Scientist: The target is a DUF4268 domain-containing protein from Paenibacillus.

Target sequence: MNLKLVPLRIPSGWSVTLNDFTESYPERFIDDDYEHRWEFKEDILQLRSKSRNKIIDLGWYPEFSADGQYKLVLVDTSEEDEEGSFCWNVIFEFESKSIEDIRLKIEELLQL

Starting minibinder: GRTYIVTFRTKEEAAEWLKENGFEFEEKENKIVVKESPNGVLEVTAEYNEIIGNFVVTYDEDALAALQ

Predicted structure:
């Protein structure tokens, strides 16, 4: 059975690059036999605002590990390297096993 | 008002969300056509985005508030 996405309200100015952020019940993820362990990957959610030069990025670390947790980062993309690609400058980090903590923090970051 | 998006894995989930929030709509193959409010408040669109593999609902907060 496919898990539902965690509800997020994303204001204008942000686009969704990836959204696999599901109601995966991390509190039940005790060991490697958990049926939904594949939800706990390094690439879960990414939101981008070109106008604000920001990326919001979410993953679970260590990947697929019951000992891991969500890691949420805010990246400033305003600096460019010599090729014209942006630099990955992490300016804020937040870690939690709690989906609700992560959801609330994402919505806080979207308001900045 | 401000514009927001919410995303869903399926059209059925997006339709359920629209129904729970009081929107009237007609389902199509890869979109949901949402009926405009009688007081002229604002667009709600619901379309499948094949790049991210999600069904994306875009709504104005005033359109949602008008139905509360």
């Amino acid at each position: 059975m496919n898990l539902k996405l965690v509800p997020l309200r994303i204001p204008s100015g942000w686009s969704v690059t990836l959204n696999d952020f599901t109601e995966s019940y991390p509190e039940r993820f005790i060991d490697d036999d958990y049926e939904h362990r594949w939800e706990f990957k390094e690439d879960i959610l990414q939101l981008r605002s070109k106008s604000r030069n920001k990326i919001i990025d979410l993953g679970w670390y260590p990947e697929f590990s019951a000992d891991g947790q969500y890691k949420l980062v805010l990246v400033d993309t305003s600096e460019e390297d010599e090729e014209g690609s942006f630099c990955w400058n992490v300016i804020f980090e937040f870690e939690s096993k709690s989906i609700e903590d992560i959801r609330l923090k994402i919505e806080e970051l979207l308001q900045l | 008002g401000r514009t927001y998006i919410v995303t869903f894995r399926t059209k059925e989930e997006a339709a359920e969300w629209l129904k729970e929030n009081g929107f009237e709509f007609e389902e199509k193959e890869n979109k949901i056509v949402v009926k405009e409010s009688p007081n002229g408040v604002l667009e709600v669109t619901a379309e499948y985005n094949e790049i991210i593999g999600n069904f994306v609902v875009t709504y104005d907060e005033d359109a949602l508030a008008a139905l509360q």

Colleague: The structures and binding effects here are all model predictions, so experiments might show something different.

Scientist: The first trial is T7F, in the binder's first strand. What happens?

Colleague: Predicted binding is greatly reduced. T7 hydrogen-bonds to target N19, whereas with F7 the binder has no reliable placement on the target. Phenylalanine lacks the hydroxyl and adds a bulky ring, and either change could be responsible. The starting sequence remains the working design.

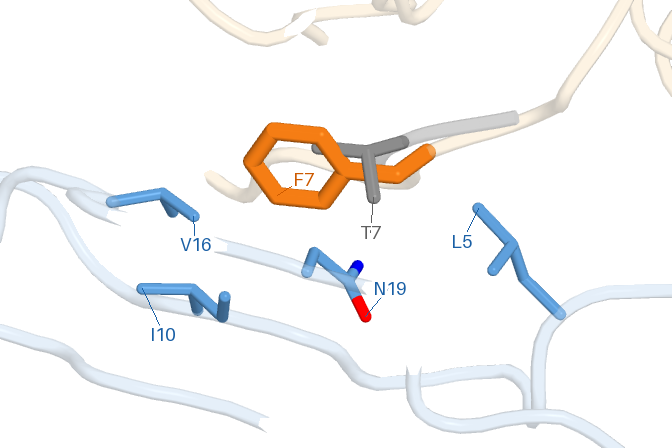
T7F near target L5, I10, V16 and N19, with the old side chain gray, the new one orange and target residues blue. Throughout, dashed lines are the polar contacts of just the one model drawn; some don't hold up in repeat predictions, and the text doesn't count them.

Scientist: What about Y59L, in the binder's fifth strand?

Colleague: That is expected to be a much weaker binder. Y59 only grazes target R9, yet with leucine the binding arrangement becomes uncertain. So light a contact doesn't explain the loss; perhaps the ring supports the binder's own fold.

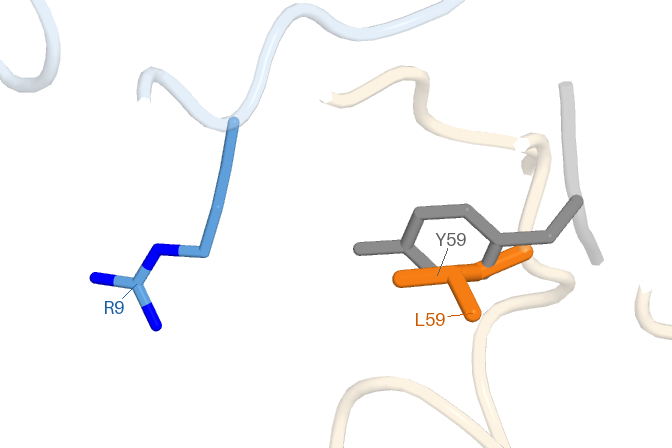
Y59L beside target R9.

Scientist: How does I52V, in a binder loop, fare together with N54E in the fifth strand?

Colleague: The pair sharply reduces predicted binding. I52 rests against target V16 and T17, and N54 brushes target L5 and N19. The variant has no dependable bound structure. Valine shortens a hydrophobic side chain and glutamate introduces a charge, but their effects can't be separated.

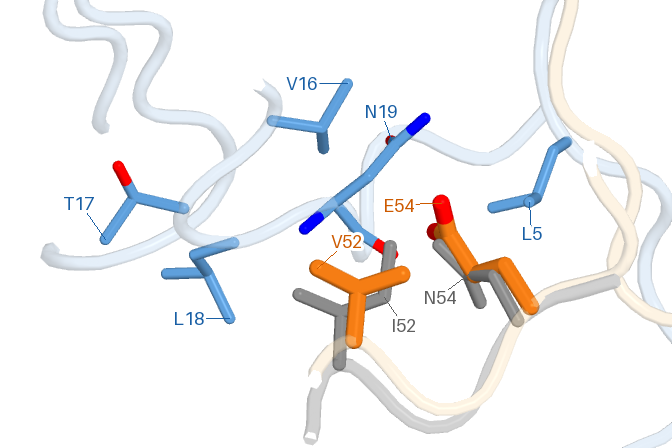
I52V and N54E with target L5, V16, T17, L18 and N19.

Scientist: And I52Q with N54F, at the same positions?

Colleague: Predicted binding is reduced, though less severely. Again it is unclear how the variant would sit. Polar glutamine may suit target V16 poorly, or phenylalanine may fit badly near target N19. Neither swap is kept.

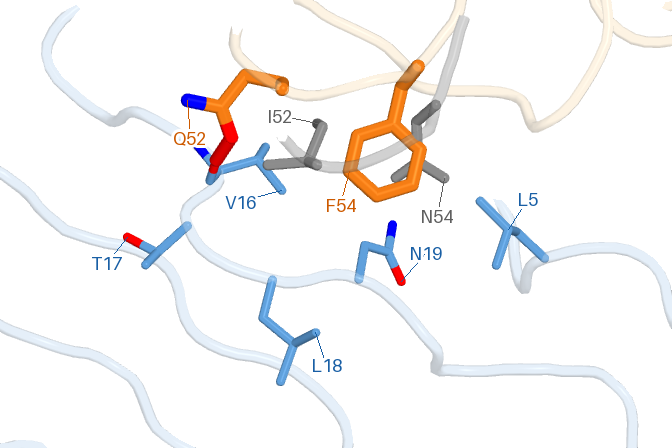
I52Q and N54F with target L5, V16, T17, L18 and N19.

Scientist: What does E13D do in the binder's first helix?

Colleague: It improves predicted binding. E13 makes only glancing contact with target K4, while D13 settles against it. Both are negatively charged, so the likely benefit is a better fit from a side chain one carbon shorter. E13D enters the working design.

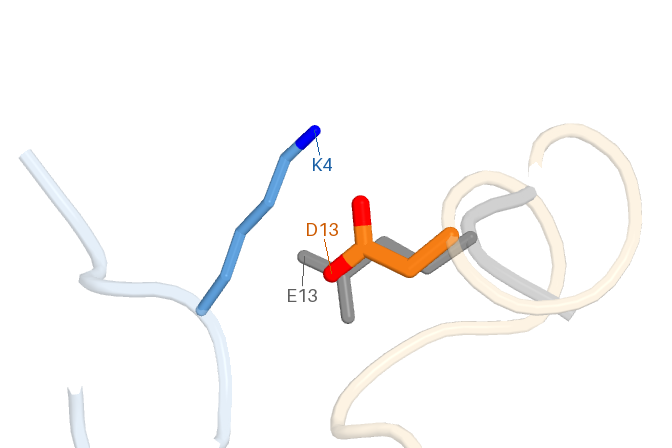
E13D beside target K4.

Scientist: On that background, how does Y4M do in the first strand?

Colleague: Predicted binding is essentially unchanged. Methionine lies against target R9 and P11 just as tyrosine does, which suggests those contacts don't require an aromatic ring. The working design keeps Y4.

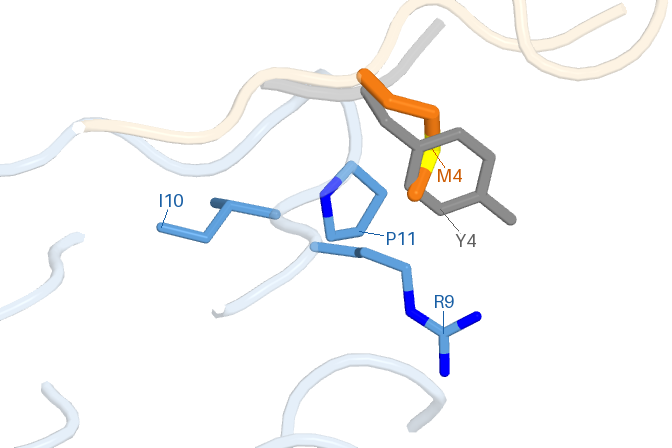
Y4M with target R9, I10 and P11.

Scientist: What about the loop swap I52F on its own?

Colleague: A far weaker binder is expected. Isoleucine's contacts with target V16 and T17 give way to a complex too uncertain to interpret. Since phenylalanine is also hydrophobic, size and shape probably matter here. I52 stays.

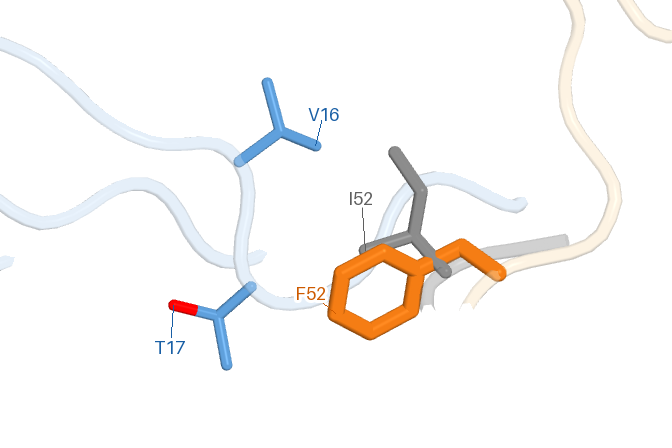
I52F with target V16 and T17.

Scientist: The next trial combines I5S in the binder's first strand with R9G in the loop after it. What is the result?

Colleague: Predicted binding is reduced. S5 preserves the backbone hydrogen bond to target I10 but loses isoleucine's packing against it. Binder R9 hydrogen-bonds to the backbone of target L3, lies against target L5 and forms a salt bridge with target E39; glycine retains just a trace of the L5 contact. Either loss could matter, and both swaps are dropped.

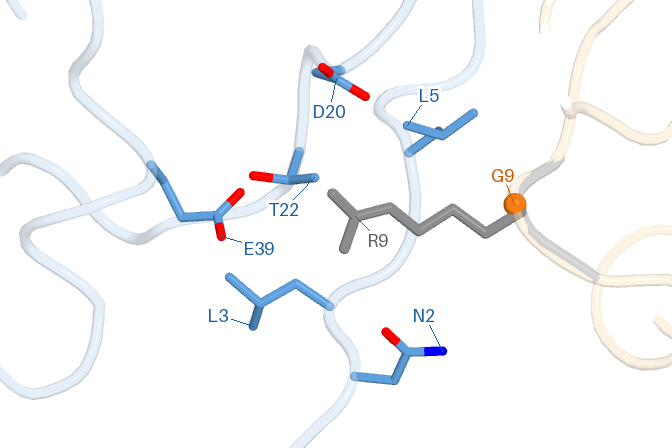
R9G with target N2, L3, L5, D20, T22 and E39.

Scientist: And R2W, in the loop at the binder's N-terminus?

Colleague: It is expected to be a weaker binder. R2 leans on target P11, although it also sits near the positive charge of target R52. Tryptophan removes that repulsion but finds no lasting contact, so the lost packing may outweigh the relief. R2 stays.

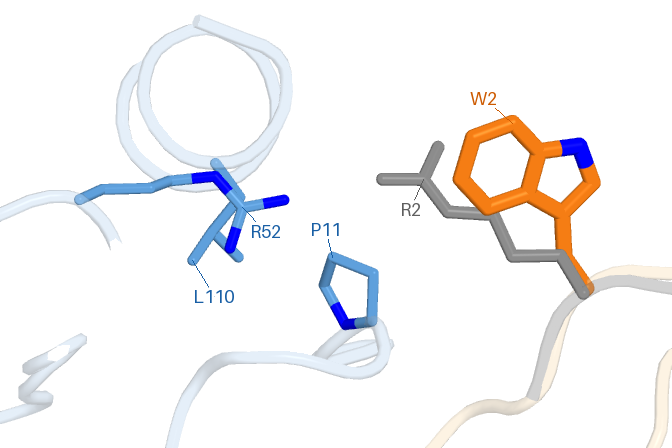
R2W with target P11, R52 and L110.

Scientist: What comes of two binder loop swaps together, R9N and I52L?

Colleague: They reduce predicted binding. N9 still bonds to the backbone of target L3 and contacts target L5, but being neutral, it can't form the salt bridge to target E39. L52 reaches target V16 and no longer T17. Either could contribute, and neither is carried forward.

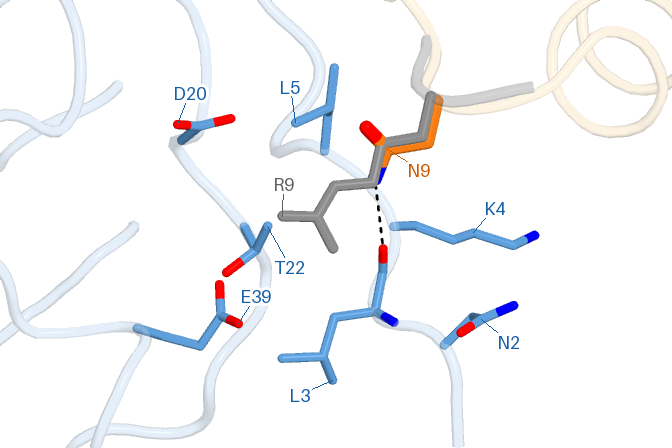
R9N with target N2, L3, K4, L5, D20, T22 and E39.

Scientist: How does R9W do alone?

Colleague: Predicted binding is reduced here too. Tryptophan keeps the bond to the target's L3 backbone and spreads across its K4, L5, D20 and T22. However, the salt bridge to target E39 disappears, and binder I52 loses target T17. Broader contact apparently doesn't replace a flexible, positive side chain near these acidic residues.

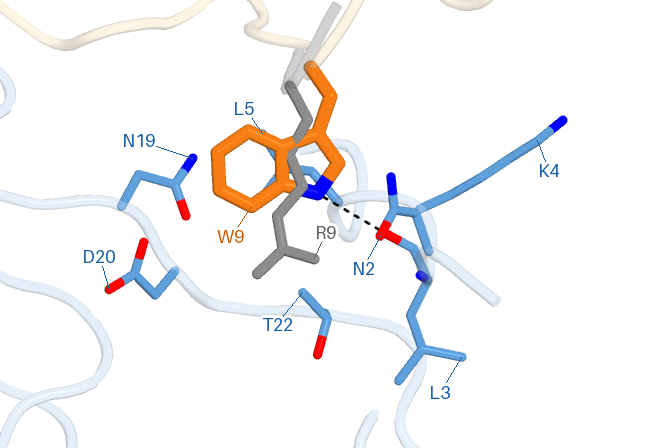
R9W with target N2, L3, K4, L5, N19, D20 and T22.

Scientist: What about I5F with Y59E, in the first and fifth strands?

Colleague: This is expected to be a much weaker binder. F5 keeps both the backbone bond and the packing with target I10 and adds target V16, while binder V6 gains target P7, L8 and R9. Against that, E59 loses tyrosine's faint touch on target R9, binder R9 loses its bridge to target E39, and binder I52 loses target T17. These mixed changes don't clearly explain so large a drop or single out either swap.

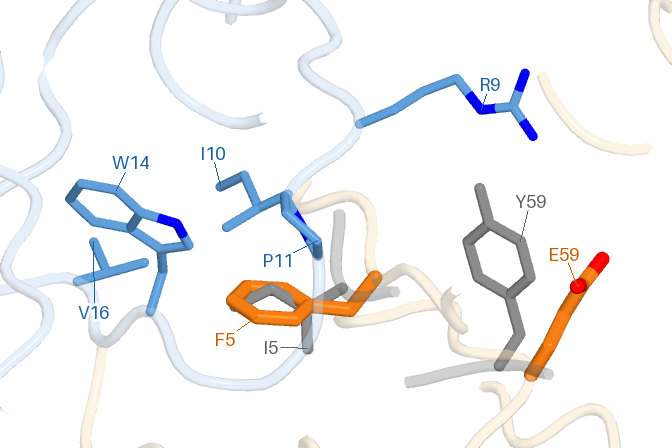
I5F and Y59E with target R9, I10, P11, W14 and V16.

Scientist: E16K reverses a charge in the binder's first helix. What follows?

Colleague: The swap reduces predicted binding. E16 forms a salt bridge with target K4, whereas K16 places one positive charge beside another. Binder D13 picks up a bridge to that lysine, but seemingly not enough to compensate. E16 stays.

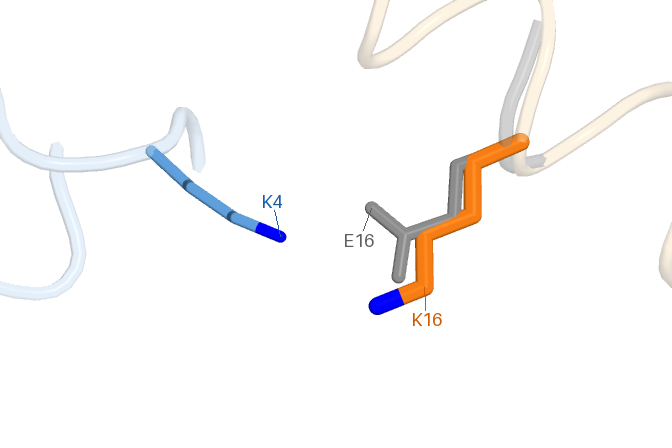
E16K beside target K4.

Scientist: And I5K, back in the first strand?

Colleague: That leaves predicted binding about the same. Lysine keeps the backbone bond and packing with target I10, its long carbon chain presumably standing in for isoleucine. It also hydrogen-bonds to the backbone of target W14, with no evident net benefit. The working design retains I5.

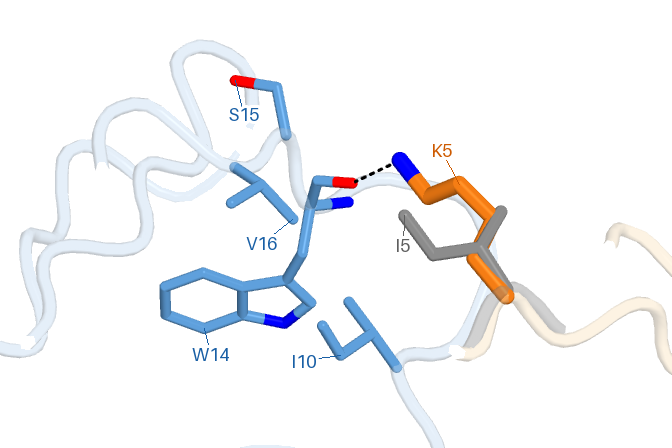
I5K with target I10, W14, S15 and V16.

Scientist: What does R9P do in the loop after that strand?

Colleague: Predicted binding is greatly reduced. Arginine's contacts with target L3, L5 and E39 have no trustworthy counterpart, because the variant's placement is uncertain. Proline removes the charge, restricts the backbone and lacks an amide hydrogen, which together could disrupt this loop's fit.

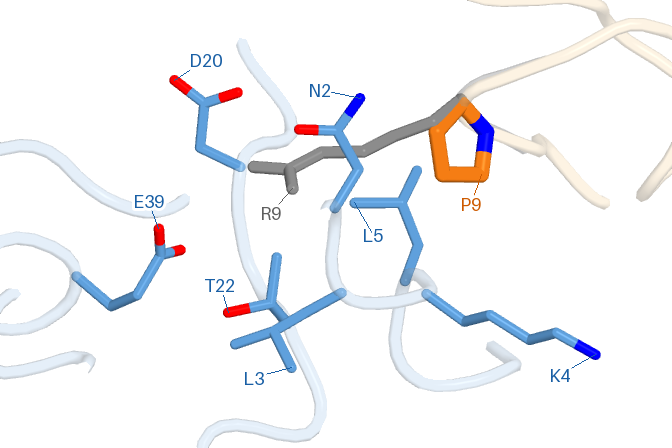
R9P, laid onto the earlier design's pose, with target N2, L3, K4, L5, D20, T22 and E39.

Scientist: How about Y4E, in the first strand?

Colleague: It is expected to be a stronger binder. Tyrosine lies against target R9 and P11; glutamate stays against that arginine and forms a salt bridge with it. Binder V6 also gains contact with target P7 and R9, and binder Y59 hydrogen-bonds to the same arginine. Since neutral methionine made little difference here, the complementary charge is the likely cause. Y4E joins E13D in the working design.

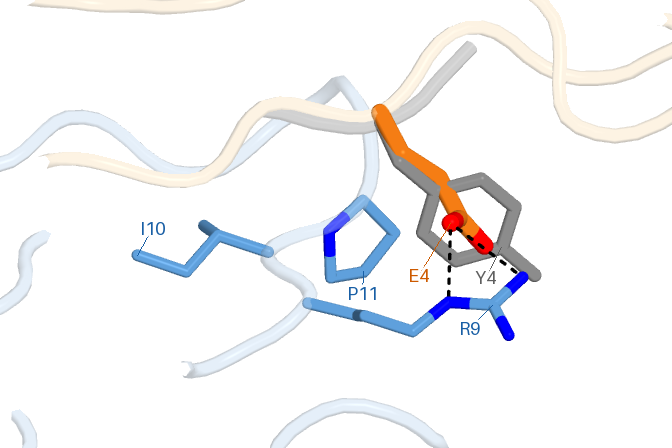
Y4E with target R9, I10 and P11.

Scientist: What happens with L42D, in a binder loop, plus N54Q in the fifth strand?

Colleague: Predicted binding is improved. Where N54 only skims target L5 and N19, the longer glutamine hydrogen-bonds to the N19 backbone. Binder position 42 has no persistent target contact before or after. Binder V6 gains target L8, while binder R9 loses its bridge to target E39 and binder Y59 its bond to target R9. Glutamine's extra reach is a plausible explanation, but an indirect effect of L42D can't be excluded. Both are carried forward.

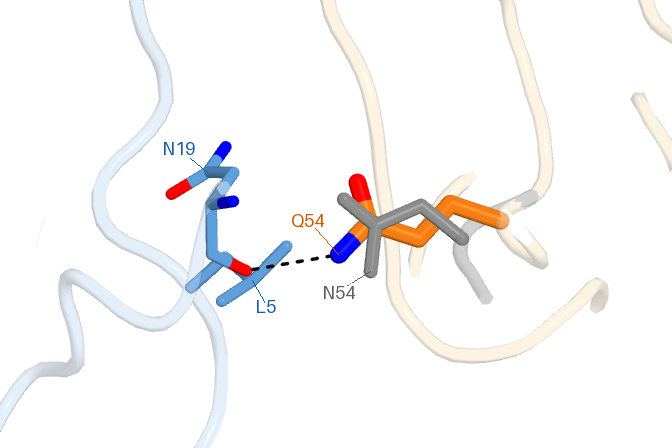
N54Q with target L5 and N19.

Scientist: And L64E, in the binder's second helix?

Colleague: A weaker binder is expected. L64 rests against target R9, but E64 holds no consistent target contact. Binder E4 also loses its packing and salt bridge with that arginine, and binder R2 is no longer near target R52. Leucine may help position target R9 for binder E4, a role that another acid doesn't fill. L64 stays.

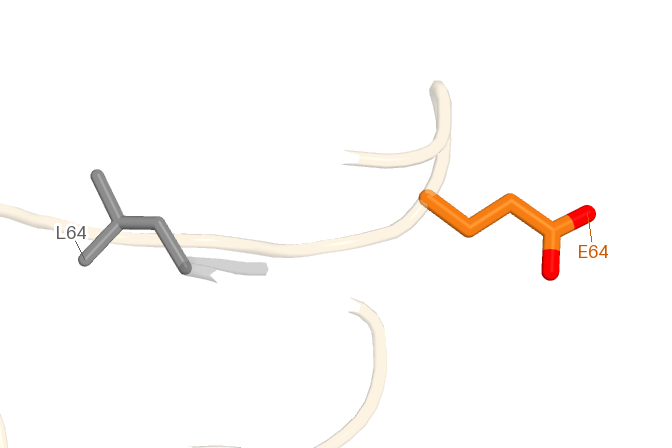
L64E, with the old binder laid onto the new pose and no target residue near enough to draw.

Scientist: Which design is best overall?

Colleague: The one carrying Y4E, E13D, L42D and N54Q. It is expected to be a much stronger binder than the starting design, and its interface is predicted with confidence.

Final sequence: GRTEIVTFRTKEDAAEWLKENGFEFEEKENKIVVKESPNGVDEVTAEYNEIIGQFVVTYDEDALAALQ

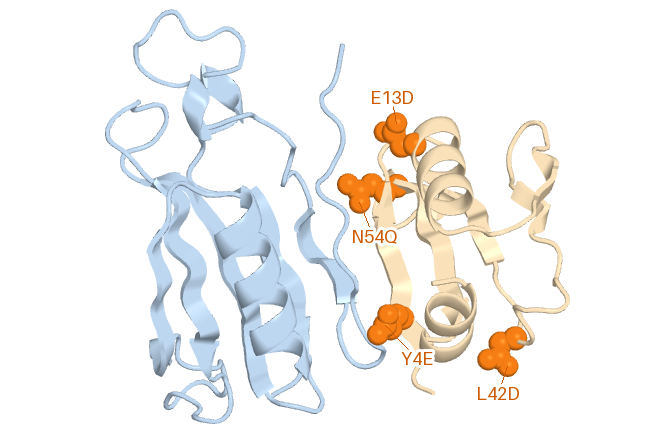
The final complex, with the target pale blue, the binder pale orange and side chains that differ from the start as orange spheres.

Scientist: So what does this target want from a binder?

Colleague: The predictions favor a first strand that pairs with the target's backbone, through binder T3 to target S12 and binder I5 to target I10. Along that strand, V6 covers target P7, L8 and R9, and the small, polar T7 bonds to target N19. Binder position 5 accepts isoleucine or lysine, both able to pack against target I10.

They also favor well-placed charges. Target R9 is best met by an acid at binder position 4, with hydrophobic L64 alongside, and target K4 by binder D13 and E16. Arginine is the best residue tried at binder position 9, where it engages target L3, L5 and, in the final complex, D20. Isoleucine at 52 suits target V16, and glutamine at 54 reaches the backbone of target N19, though its benefit is seen only together with L42D.

The predictions argue against bulky aromatics at binder positions 2, 7, 9 and 52, proline at 9, a positive charge at 16, leucine in place of Y59 and an acid at 64. They favor side chains matched in shape and charge over those that merely touch more of the target.